Side-chain replacements in an antibody Fv against thioredoxin

The target was thioredoxin: MKLLKFKQNNCTPCKMVDQFIVEDLKTDADETLILFSGDKRADELAAKYGVMQTPTLVLVGDNEEVIDIVRGVGQAKIRGIFEKRGLI

The starting Fv, with its heavy (HC) and light (LC) chains each numbered sequentially, was: VH: EVQLVESGGGLVQPGGSLRLSCAASGFTISNYYMHWVRQAPGKGLEWVAYIKPSVGLTSYADSVKGRFTISADTSKNTAYLQMNSLRAEDTAVYYCARKDYASFRSTVYWGQGTLVTVSS VL: DIQMTQSPSSLSASVGDRVTITCRASQSIYSELAWYQQKPGKAPKLLIYSATKLQSGVPSRFSGSRSGTDFTLTISSLQPEDFATYYCQQNFKRLWTFGQGTKVEIK

The two are predicted to dock like this:
């Protein structure tokens, strides 16, 4: 089980979510994936999991299946997916 | 090739201090969770601390809180464990470790370990 | 903290025997469990990750299984090079916790 955080450079909602996760939740995702930055793996994973906006959190199981997705900046849902991953 | 090389172990008196280093190669430590794990002679493995250098995120085992500080210098690609107020029960081989999250294979890389002996 | 209860603490077996070692987690960790082999003076060597998946270069006589919070490492036909201490580890939380270890001695 792995929690992926998809973001972009120069993305104000991404900065809001990063601040909430690090400063309030005192944790971070297992991987941070920056889209459209020349990181081909990040772009491929976004396509694989249907990530159409940033920030997006994807909880992925051991067989690469989607367990949960949180799109946008909603703090309650962000907290929930971090709790489901066991990071808080 | 991922490699982790610990150094800085040795003999130290109770109440003393020692700094361990974990020099990493084959990857850049800044976005990884770097761990320290220790093993007392004849005993099992005990997790000590982790750091994610890029965000300064740290966590410690209760047994070492307030005495040990984990840090990193990304320009040297090295993690550190500052050990203060050392006790006899801190005697152990200290391993640096990194979990690989970059694939769906959850592999863990281990260093060779460095021995810390706390004795009068 | 997540407690890992490993059993047995030691066992003796003959070459060719089937050996099983168990770990129980104090709470759900899904499949976030690793098995390690450690020989004296060496760092732990990863055998099984994600409860059931064999690490590259590890012989196929090693296997892992999960039933709820109960996890098993199996060595299907024990070889002389398999005498070692084995540990389970949960990595569901980044505060890693380990089983107490199982020393396997070959008769």
């Amino acid at each position: 089980m792995k929690l992926l955080k998809f973001k972009q450079n120069n993305c104000t909602p991404c900065k809001m979510v990063d601040q909430f996760i690090v400063e309030d939740l005192k944790t971070d995702a297992d991987e941070t994936l920056i889209l459209f930055s020349g990181d081909k793996r990040a772009d491929e994973l976004a396509a694989k999991y249907g990530v159409m906006q940033t920030p997006t959190l994807v909880l992925v199981g051991d067989n690469e299946e989607v367990i949960d997705i949180v799109r946008g900046v909603g703090q309650a849902k962000i907290r929930g997916i971090f709790e489901k991953r066991g990071l808080i | 090739e991922v490699q982790l090389v610990e150094s800085g172990g040795g003999l130290v008196q109770p109440g003393g201090s020692l700094r361990l280093s974990c020099a990493a190669s084959g990857f850049t430590i800044s976005n990884y969770y770097m761990h320290w794990v220790r093993q007392a002679p004849g005993k099992g493995l005990e997790w000590v601390a982790y750091i994610k250098p890029s965000v300064g995120l740290t966590s410690y085992a209760d047994s070492v809180k307030g005495r040990f500080t984990i840090s990193a210098d990304t320009s040297k690609n090295t993690a550190y464990l500052q050990m203060n107020s050392l006790r006899a029960e801190d005697t152990a081989v200290y391993y640096c470790a990194r979990k690989d999250y970059a694939s769906f294979r959850s592999t863990v890389y281990w260093g060779q370990g460095t021995l810390v002996t706390v004795s009068s | 903290d997540i407690q890992m209860t490993q059993s047995p603490s030691s066992l003796s077996a003959s070459v060719g025997d089937r050996v099983t070692i168990t770990c129980r987690a104090s709470q759900s960790i899904y499949s976030e469990l690793a098995w390690y082999q450690q020989k004296p003076g060496k760092a732990p060597k990863l055998l099984i990750y994600s409860a059931t998946k064999l690490q590259s270069g590890v012989p196929s006589r090693f296997s892992g299984s999960r039933s709820g919070t109960d996890f098993t490492l199996t060595i299907s036909s024990l070889q002389p090079e398999d005498f070692a201490t084995y540990y389970c580890q949960q990595n569901f939380k980044r505060l890693w916790t380990f089983g107490q270890g199982t020393k396997v001695e070959i008769k």

All structures and binding effects described here were predicted by computation, not measured.

Trial 1 combined HC Lys52→His + LC Tyr30→Met + LC Glu32→Tyr, and predicted binding was greatly reduced. In the starting design, HC Lys52 in CDR-H2 formed a salt bridge with target Asp28. In CDR-L1, LC Tyr30 lay against target Met1, and LC Glu32 hydrogen-bonded to that residue's backbone. The variant could not be placed reliably on the target, so its contacts were unknown. Losing the charged partners of Asp28 and Met1 was a plausible cause, but no single replacement could be blamed. The starting design remained the parent, the best design so far and the basis for the next trial.

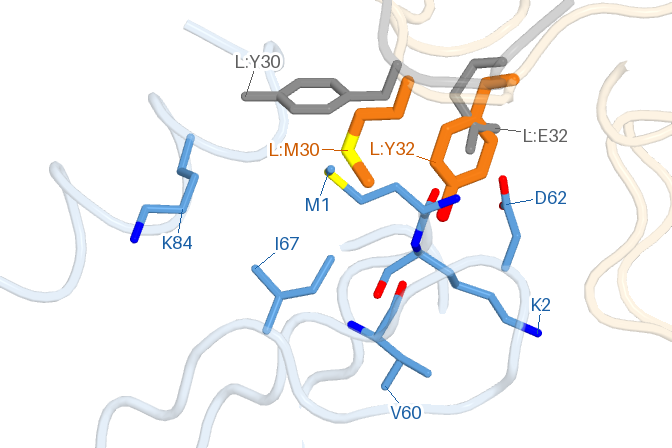
LC Glu32→Tyr and LC Tyr30→Met laid onto the parent's pose near target Met1, Lys2 and Asp62, with old side chains gray, new ones orange and target residues blue. Only one of the repeated predictions is pictured each time, with dashes for its possible hydrogen bonds; only those that persist from model to model count as bonds in the text.

Trial 2, HC Ser103→His in CDR-H3, left predicted binding unchanged. The serine's backbone had hydrogen-bonded to target Lys2, whereas the histidine only grazed target Arg41. That bond apparently contributed little, and the parent was kept.

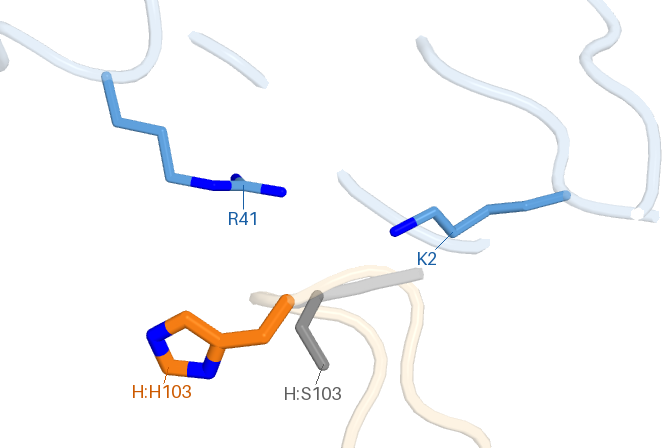
HC Ser103→His beside target Lys2 and Arg41.

In trial 3, HC Tyr33→His in CDR-H1 was predicted to weaken binding severely. The tyrosine had hydrogen-bonded to the backbone of target Ala29, in a loop, and no dependable bound arrangement emerged without it. Histidine can also form hydrogen bonds, but it is shorter and may not have reached as far as the tyrosine hydroxyl. It was not carried forward.

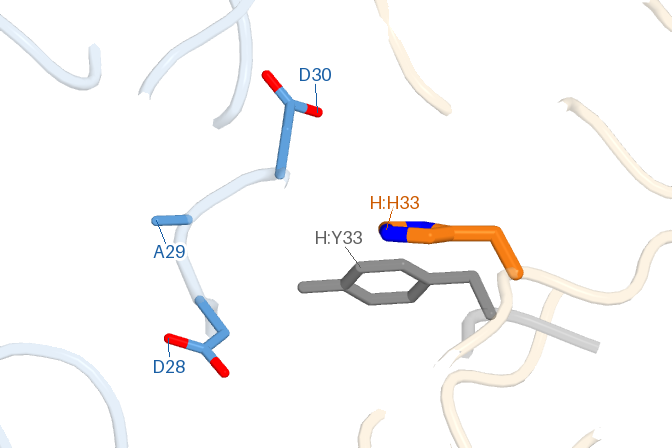
HC Tyr33→His with target Asp28, Ala29 and Asp30.

Trial 4 made HC Val108→Phe in CDR-H3, and predicted binding improved. Neither residue made a lasting contact with the target, so the contacts did not explain the gain. The larger ring might have supported the shape of CDR-H3 from within the antibody. This variant became the parent.

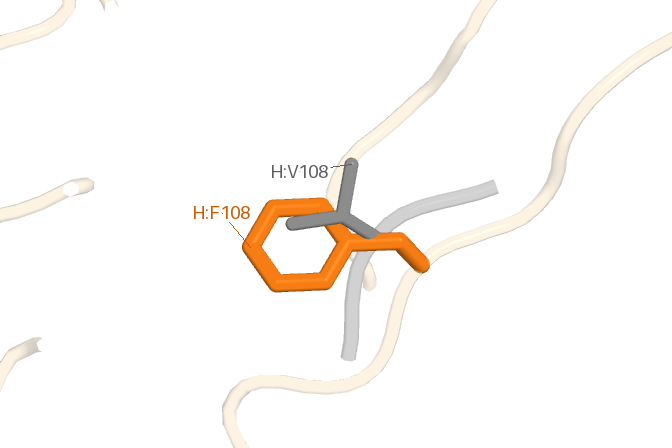
HC Val108→Phe, with no target residue close enough to be drawn.

Trial 5 introduced HC Tyr33→Val + LC Ser31→Asp + LC Phe92→Tyr, a set predicted to be harmful. HC Tyr33, which in this parent bonded to the backbone of target Asp28 and Ala29 and touched Asp30, gave way to a valine with no persistent contact. LC Asp31, like the serine, only brushed target Asp62. In CDR-L3, LC Tyr92 kept the phenylalanine's contacts and added hydrogen bonds to the backbone of target Lys84 and Gly86. Elsewhere, HC Lys52 and HC Val55 gained contacts with target Ala29 and Asp28, respectively, while LC Arg94 lost its bond to target Thr27. Given trial 3, removing HC Tyr33 probably outweighed the additions. The parent stayed.

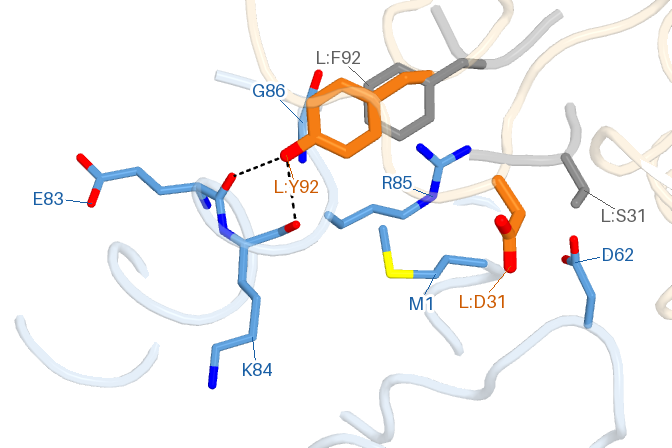
LC Phe92→Tyr and LC Ser31→Asp among target Met1, Asp62, Lys84, Arg85 and Gly86.

Trial 6 brought in LC Lys53→Arg + LC Phe92→Leu + LC Leu95→Glu, which together were predicted to strengthen binding. In CDR-L2, LC Arg53 kept the lysine's hydrogen bond to the backbone of target Asp62, rested against that residue and added a bond to target Asn63. Arginine's broad, positive guanidinium group suits such an acidic, polar loop. LC Leu92 preserved the backbone bond to target Arg85 but leaned on Gly86, where the phenylalanine had covered Met1 and Arg85. LC position 95 made no stable target contact before or after. The arginine was a plausible contributor, though its effect was not isolated, and all three replacements passed into the new parent.

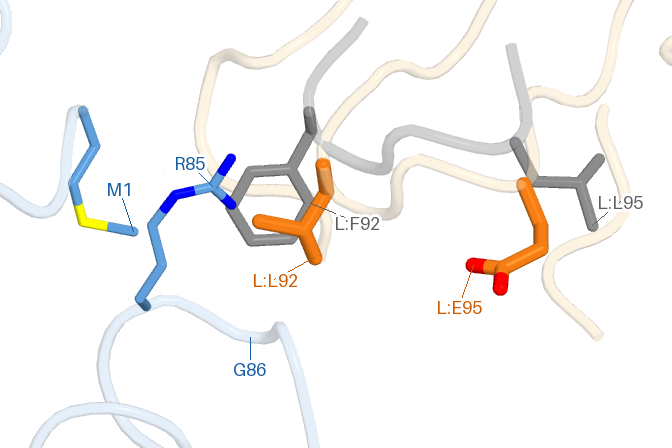
LC Phe92→Leu and LC Leu95→Glu, shown with target Met1, Arg85 and Gly86.

With LC Arg94→Gln in trial 7, predicted binding was reduced. This CDR-L3 arginine had formed a salt bridge with target Asp30, hydrogen-bonded to Thr27 and the Asp28 backbone, and lain against Leu87, although it also sat near the target's positive Arg85. Glutamine made only glancing contact with Asp30, and HC Lys52 settled against target Asp28. Relieving the like-charge pairing seemed not to repay the lost network, so the arginine stayed.

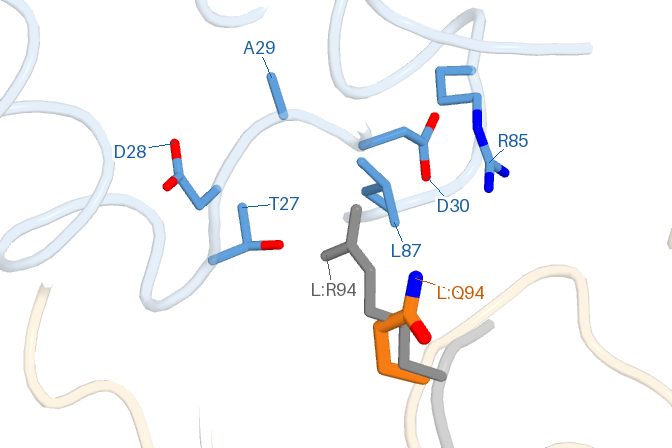
LC Arg94→Gln near target Thr27, Asp28, Asp30, Arg85 and Leu87.

Trial 8, LC Arg94→Met, was also predicted to weaken binding. Methionine rested against target Asp30 and Leu87 but made none of the arginine's polar bonds. New contacts from HC Lys52, HC Tyr101 and HC Phe104 to target Asp28, Arg41 and Leu4, respectively, did not make up the difference. Taken with trial 7, this suggested that the site needed arginine's charge and hydrogen bonding as well as its length. The parent was retained.

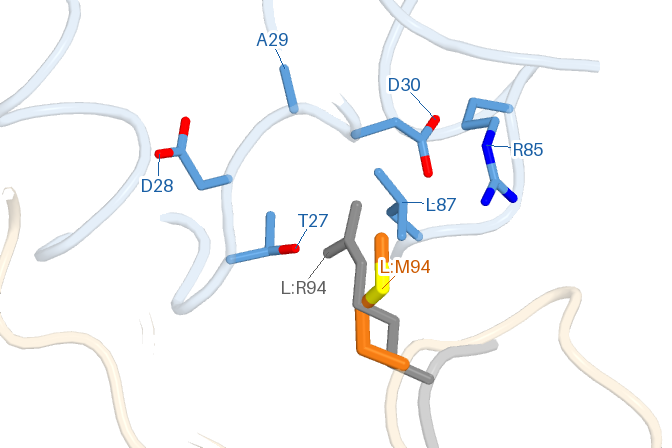
LC Arg94→Met near target Thr27, Asp28, Asp30, Arg85 and Leu87.

Trial 9 joined HC Lys52→Arg + HC Ala102→Asp + LC Leu92→Phe, and predicted binding was sharply reduced. HC Arg52 kept the salt bridge with target Asp28 and added a bond to the Ala29 backbone, while HC Leu57 gained contact with Asp28. In CDR-H3, HC Asp102 retained the backbone bond to target Arg41 but put a negative charge near target Glu31. LC Phe92 again covered target Met1 and Arg85, and LC Arg53 lost its bond to target Asn63. Repulsion from Glu31 was a reasonable suspect, although the set also undid part of trial 6. It was discarded.

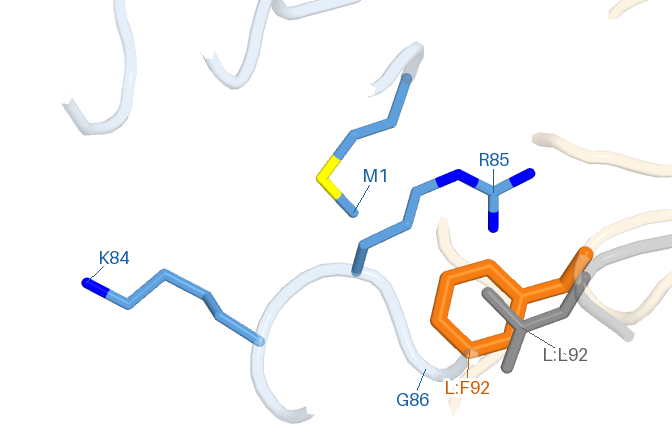
LC Leu92→Phe with target Met1, Lys84, Arg85 and Gly86.

In trial 10, LC Tyr30→Asp was predicted to be harmful. The parent's tyrosine lay against target Met1 and hydrogen-bonded to the backbone of target Lys84, while aspartate scarcely reached Met1. A short, charged side chain probably could replace neither the ring's nonpolar surface nor the hydroxyl's reach. The tyrosine was kept.

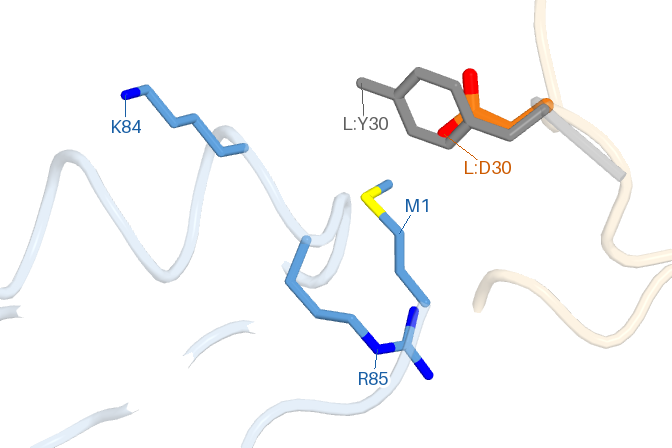
LC Tyr30→Asp beside target Met1, Lys84 and Arg85.

Trial 11 tested HC Phe104→Asp + LC Glu32→Arg + LC Asn91→Ala, with a large reduction in predicted binding. In CDR-H3, HC Phe104 had nestled against target Leu45, Val60 and Glu64, and aspartate exchanged that packing for a salt bridge with target Arg41. LC Arg32 removed the glutamate's like-charge pairing with target Asp62, but lost the bond to Met1 and approached the positive Lys2. LC Ala91 gave up only a faint contact with target Arg85.

The surroundings shifted too. HC Tyr101 lost its packing against target Lys2, HC Ala102 lost its bond to target Arg41, and HC Arg105 came near that same arginine. On the other hand, LC Ser31 engaged target Asp62 and HC Lys99 moved clear of target Arg85. Lost nonpolar packing and new repulsions may both have mattered, and the parent stood.

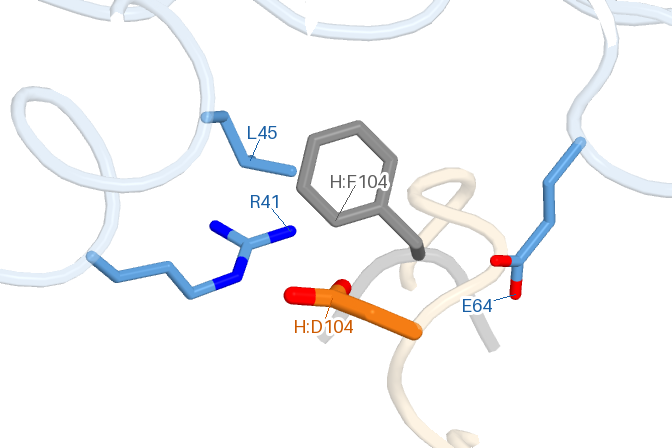
HC Phe104→Asp, with the old binder laid onto the new pose near target Arg41, Leu45 and Glu64.

Trial 12, HC Ala102→Gln + LC Tyr30→Ser + LC Leu92→Met, was predicted to be harmless but brought no gain. HC Gln102 kept the backbone bond to target Arg41 and also lay along that residue. LC Met92 reproduced the leucine's contacts, while LC Ser30 lost the bond to target Lys84 and only skimmed Met1. Either serine was better tolerated than the aspartate of trial 10, or the other replacements offset its cost. The parent did not change.

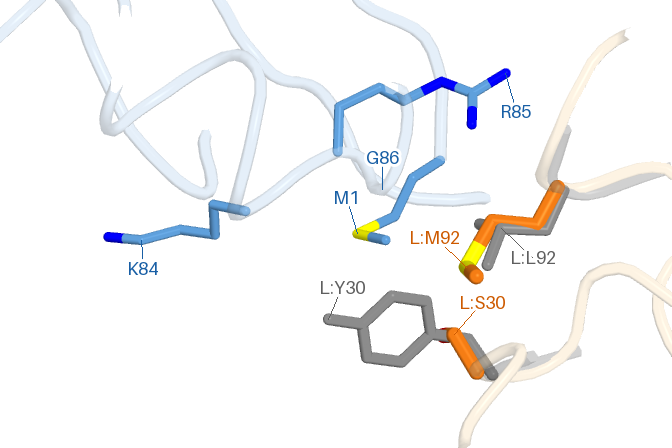
LC Leu92→Met and LC Tyr30→Ser with target Met1, Lys84, Arg85 and Gly86.

Trial 13 made HC Tyr33→Leu + HC Tyr101→Phe + LC Leu92→Pro, which were predicted to weaken binding greatly. The variant had no trustworthy modelled position on the target. Leucine could not supply the bonds from HC Tyr33 to the target backbone. HC Tyr101 in CDR-H3, which had touched target Lys2 and Asp30 and bonded to Lys2 through its backbone, lost only its hydroxyl. Proline may have distorted the stretch of CDR-L3 that bonded to target Arg85. These effects could not be separated, and the set was dropped.

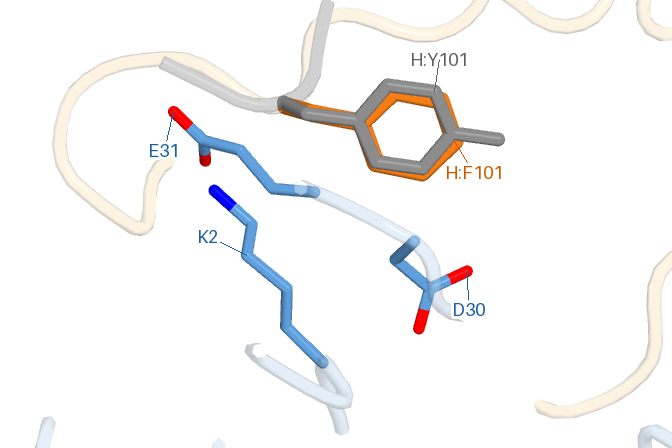
HC Tyr101→Phe near target Lys2, Asp30 and Glu31.

In trial 14, HC Leu57→Phe in CDR-H2 was predicted to be very harmful. Leucine had touched target Thr27, whereas phenylalanine spread across Val22, Lys26, Thr27 and Asp28. Meanwhile, HC Tyr33 lost its hydrogen bonds to the backbone of target Asp28 and Ala29. The bulkier ring probably displaced that loop relative to the tyrosine, trading valuable bonds for extra surface contact. The leucine remained.

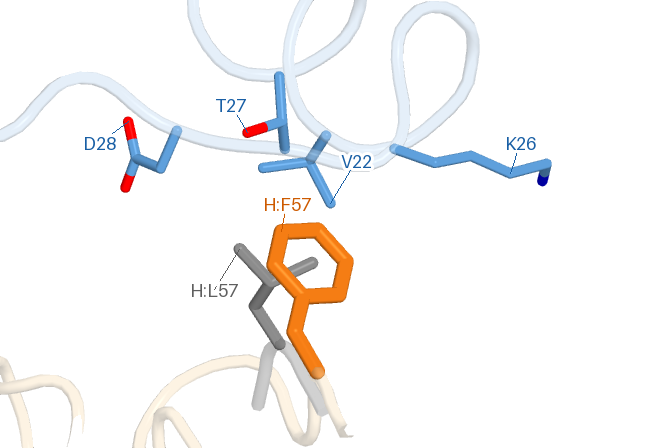
HC Leu57→Phe with target Val22, Lys26, Thr27 and Asp28.

Trial 15 tried HC Tyr33→Asn, and predicted binding was strongly reduced. As with histidine, no reliable complex was obtained. Asparagine is polar but was probably too short to reach the backbone of target Asp28 and Ala29, and it lacks the tyrosine's ring. The parent was kept.

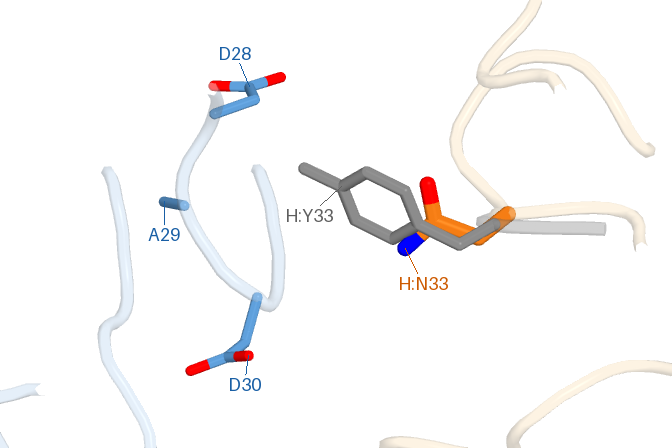
HC Tyr33→Asn beside target Asp28, Ala29 and Asp30.

After HC Phe104→Met in trial 16, predicted binding was essentially unchanged. Methionine gave up target Leu45 and Val60, kept Glu64 and picked up Lys2. Its long, flexible side chain seemed to find comparable packing in a slightly different place. Phenylalanine stayed in the parent.

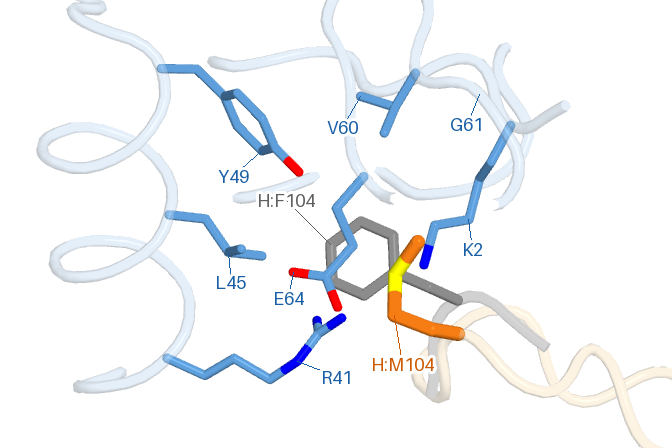
HC Phe104→Met among target Lys2, Leu45, Tyr49, Val60 and Glu64.

Trial 17, HC Phe104→Leu, was predicted to weaken binding. Leucine contacted only target Glu64, losing Leu45 and Val60 without gaining Lys2. Since the longer methionine was tolerated, reach appeared to matter here along with nonpolar character. The replacement was not adopted.

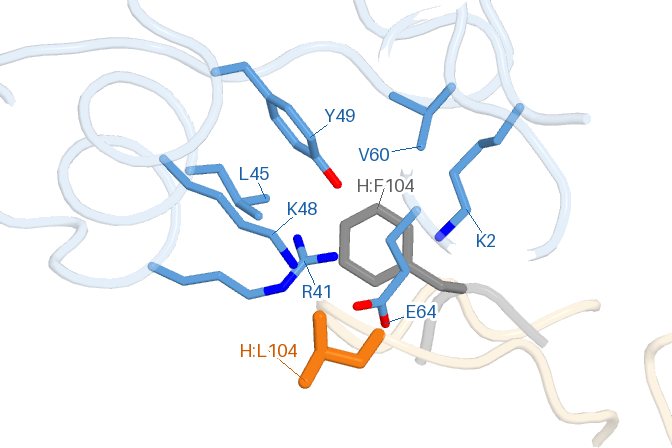
HC Phe104→Leu among target Lys2, Leu45, Tyr49, Val60 and Glu64.

The best design overall came from trial 6 and carried HC Val108→Phe + LC Lys53→Arg + LC Phe92→Leu + LC Leu95→Glu. Its predicted binding was improved over the start, and its interface was modelled with confidence.

Its sequence was: VH: EVQLVESGGGLVQPGGSLRLSCAASGFTISNYYMHWVRQAPGKGLEWVAYIKPSVGLTSYADSVKGRFTISADTSKNTAYLQMNSLRAEDTAVYYCARKDYASFRSTFYWGQGTLVTVSS VL: DIQMTQSPSSLSASVGDRVTITCRASQSIYSELAWYQQKPGKAPKLLIYSATRLQSGVPSRFSGSRSGTDFTLTISSLQPEDFATYYCQQNLKREWTFGQGTKVEIK

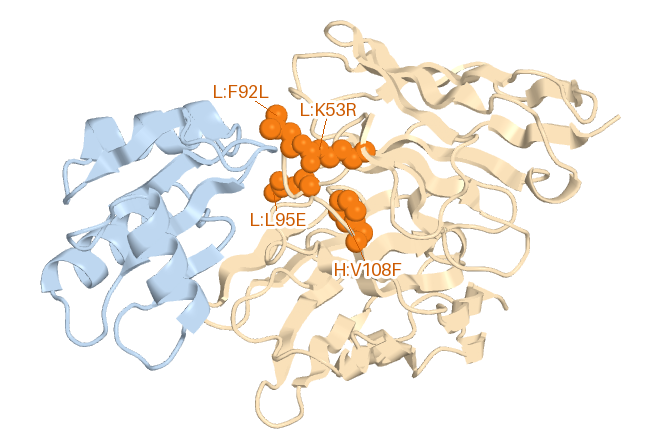
The whole final complex, with the target pale blue, the binder pale orange and side chains that differ from the start as orange spheres.

Against this target, the predictions favored a polar grip on the loop from Thr27 to Asp30. The clearest preferences were tyrosine at HC 33, reaching the loop's backbone, and arginine at LC 94, pairing with Asp30. HC Lys52 supplied a salt bridge to target Asp28, though it was never replaced alone, and HC 57 did better with leucine than with a bulky ring. Elsewhere, the predictions favored a far-reaching nonpolar side chain, phenylalanine or methionine, at HC 104, and tyrosine over aspartate at LC 30 beside target Met1. Phenylalanine at HC 108 helped without a lasting target contact, while LC Arg53, LC Leu92 and LC Glu95 were supported only as a group.

The predictions argued against shortening HC Tyr33, neutralizing LC Arg94, crowding the loop at HC 57 or placing a short side chain at HC 104. Less certainly, because the evidence came from combined replacements, they disfavored an acid at HC 102 near target Glu31 and a base at LC 32 near target Lys2. In these models, added contacts did not compensate for losing the hydrogen bonds from HC Tyr33 or LC Arg94 to the target's acidic loop.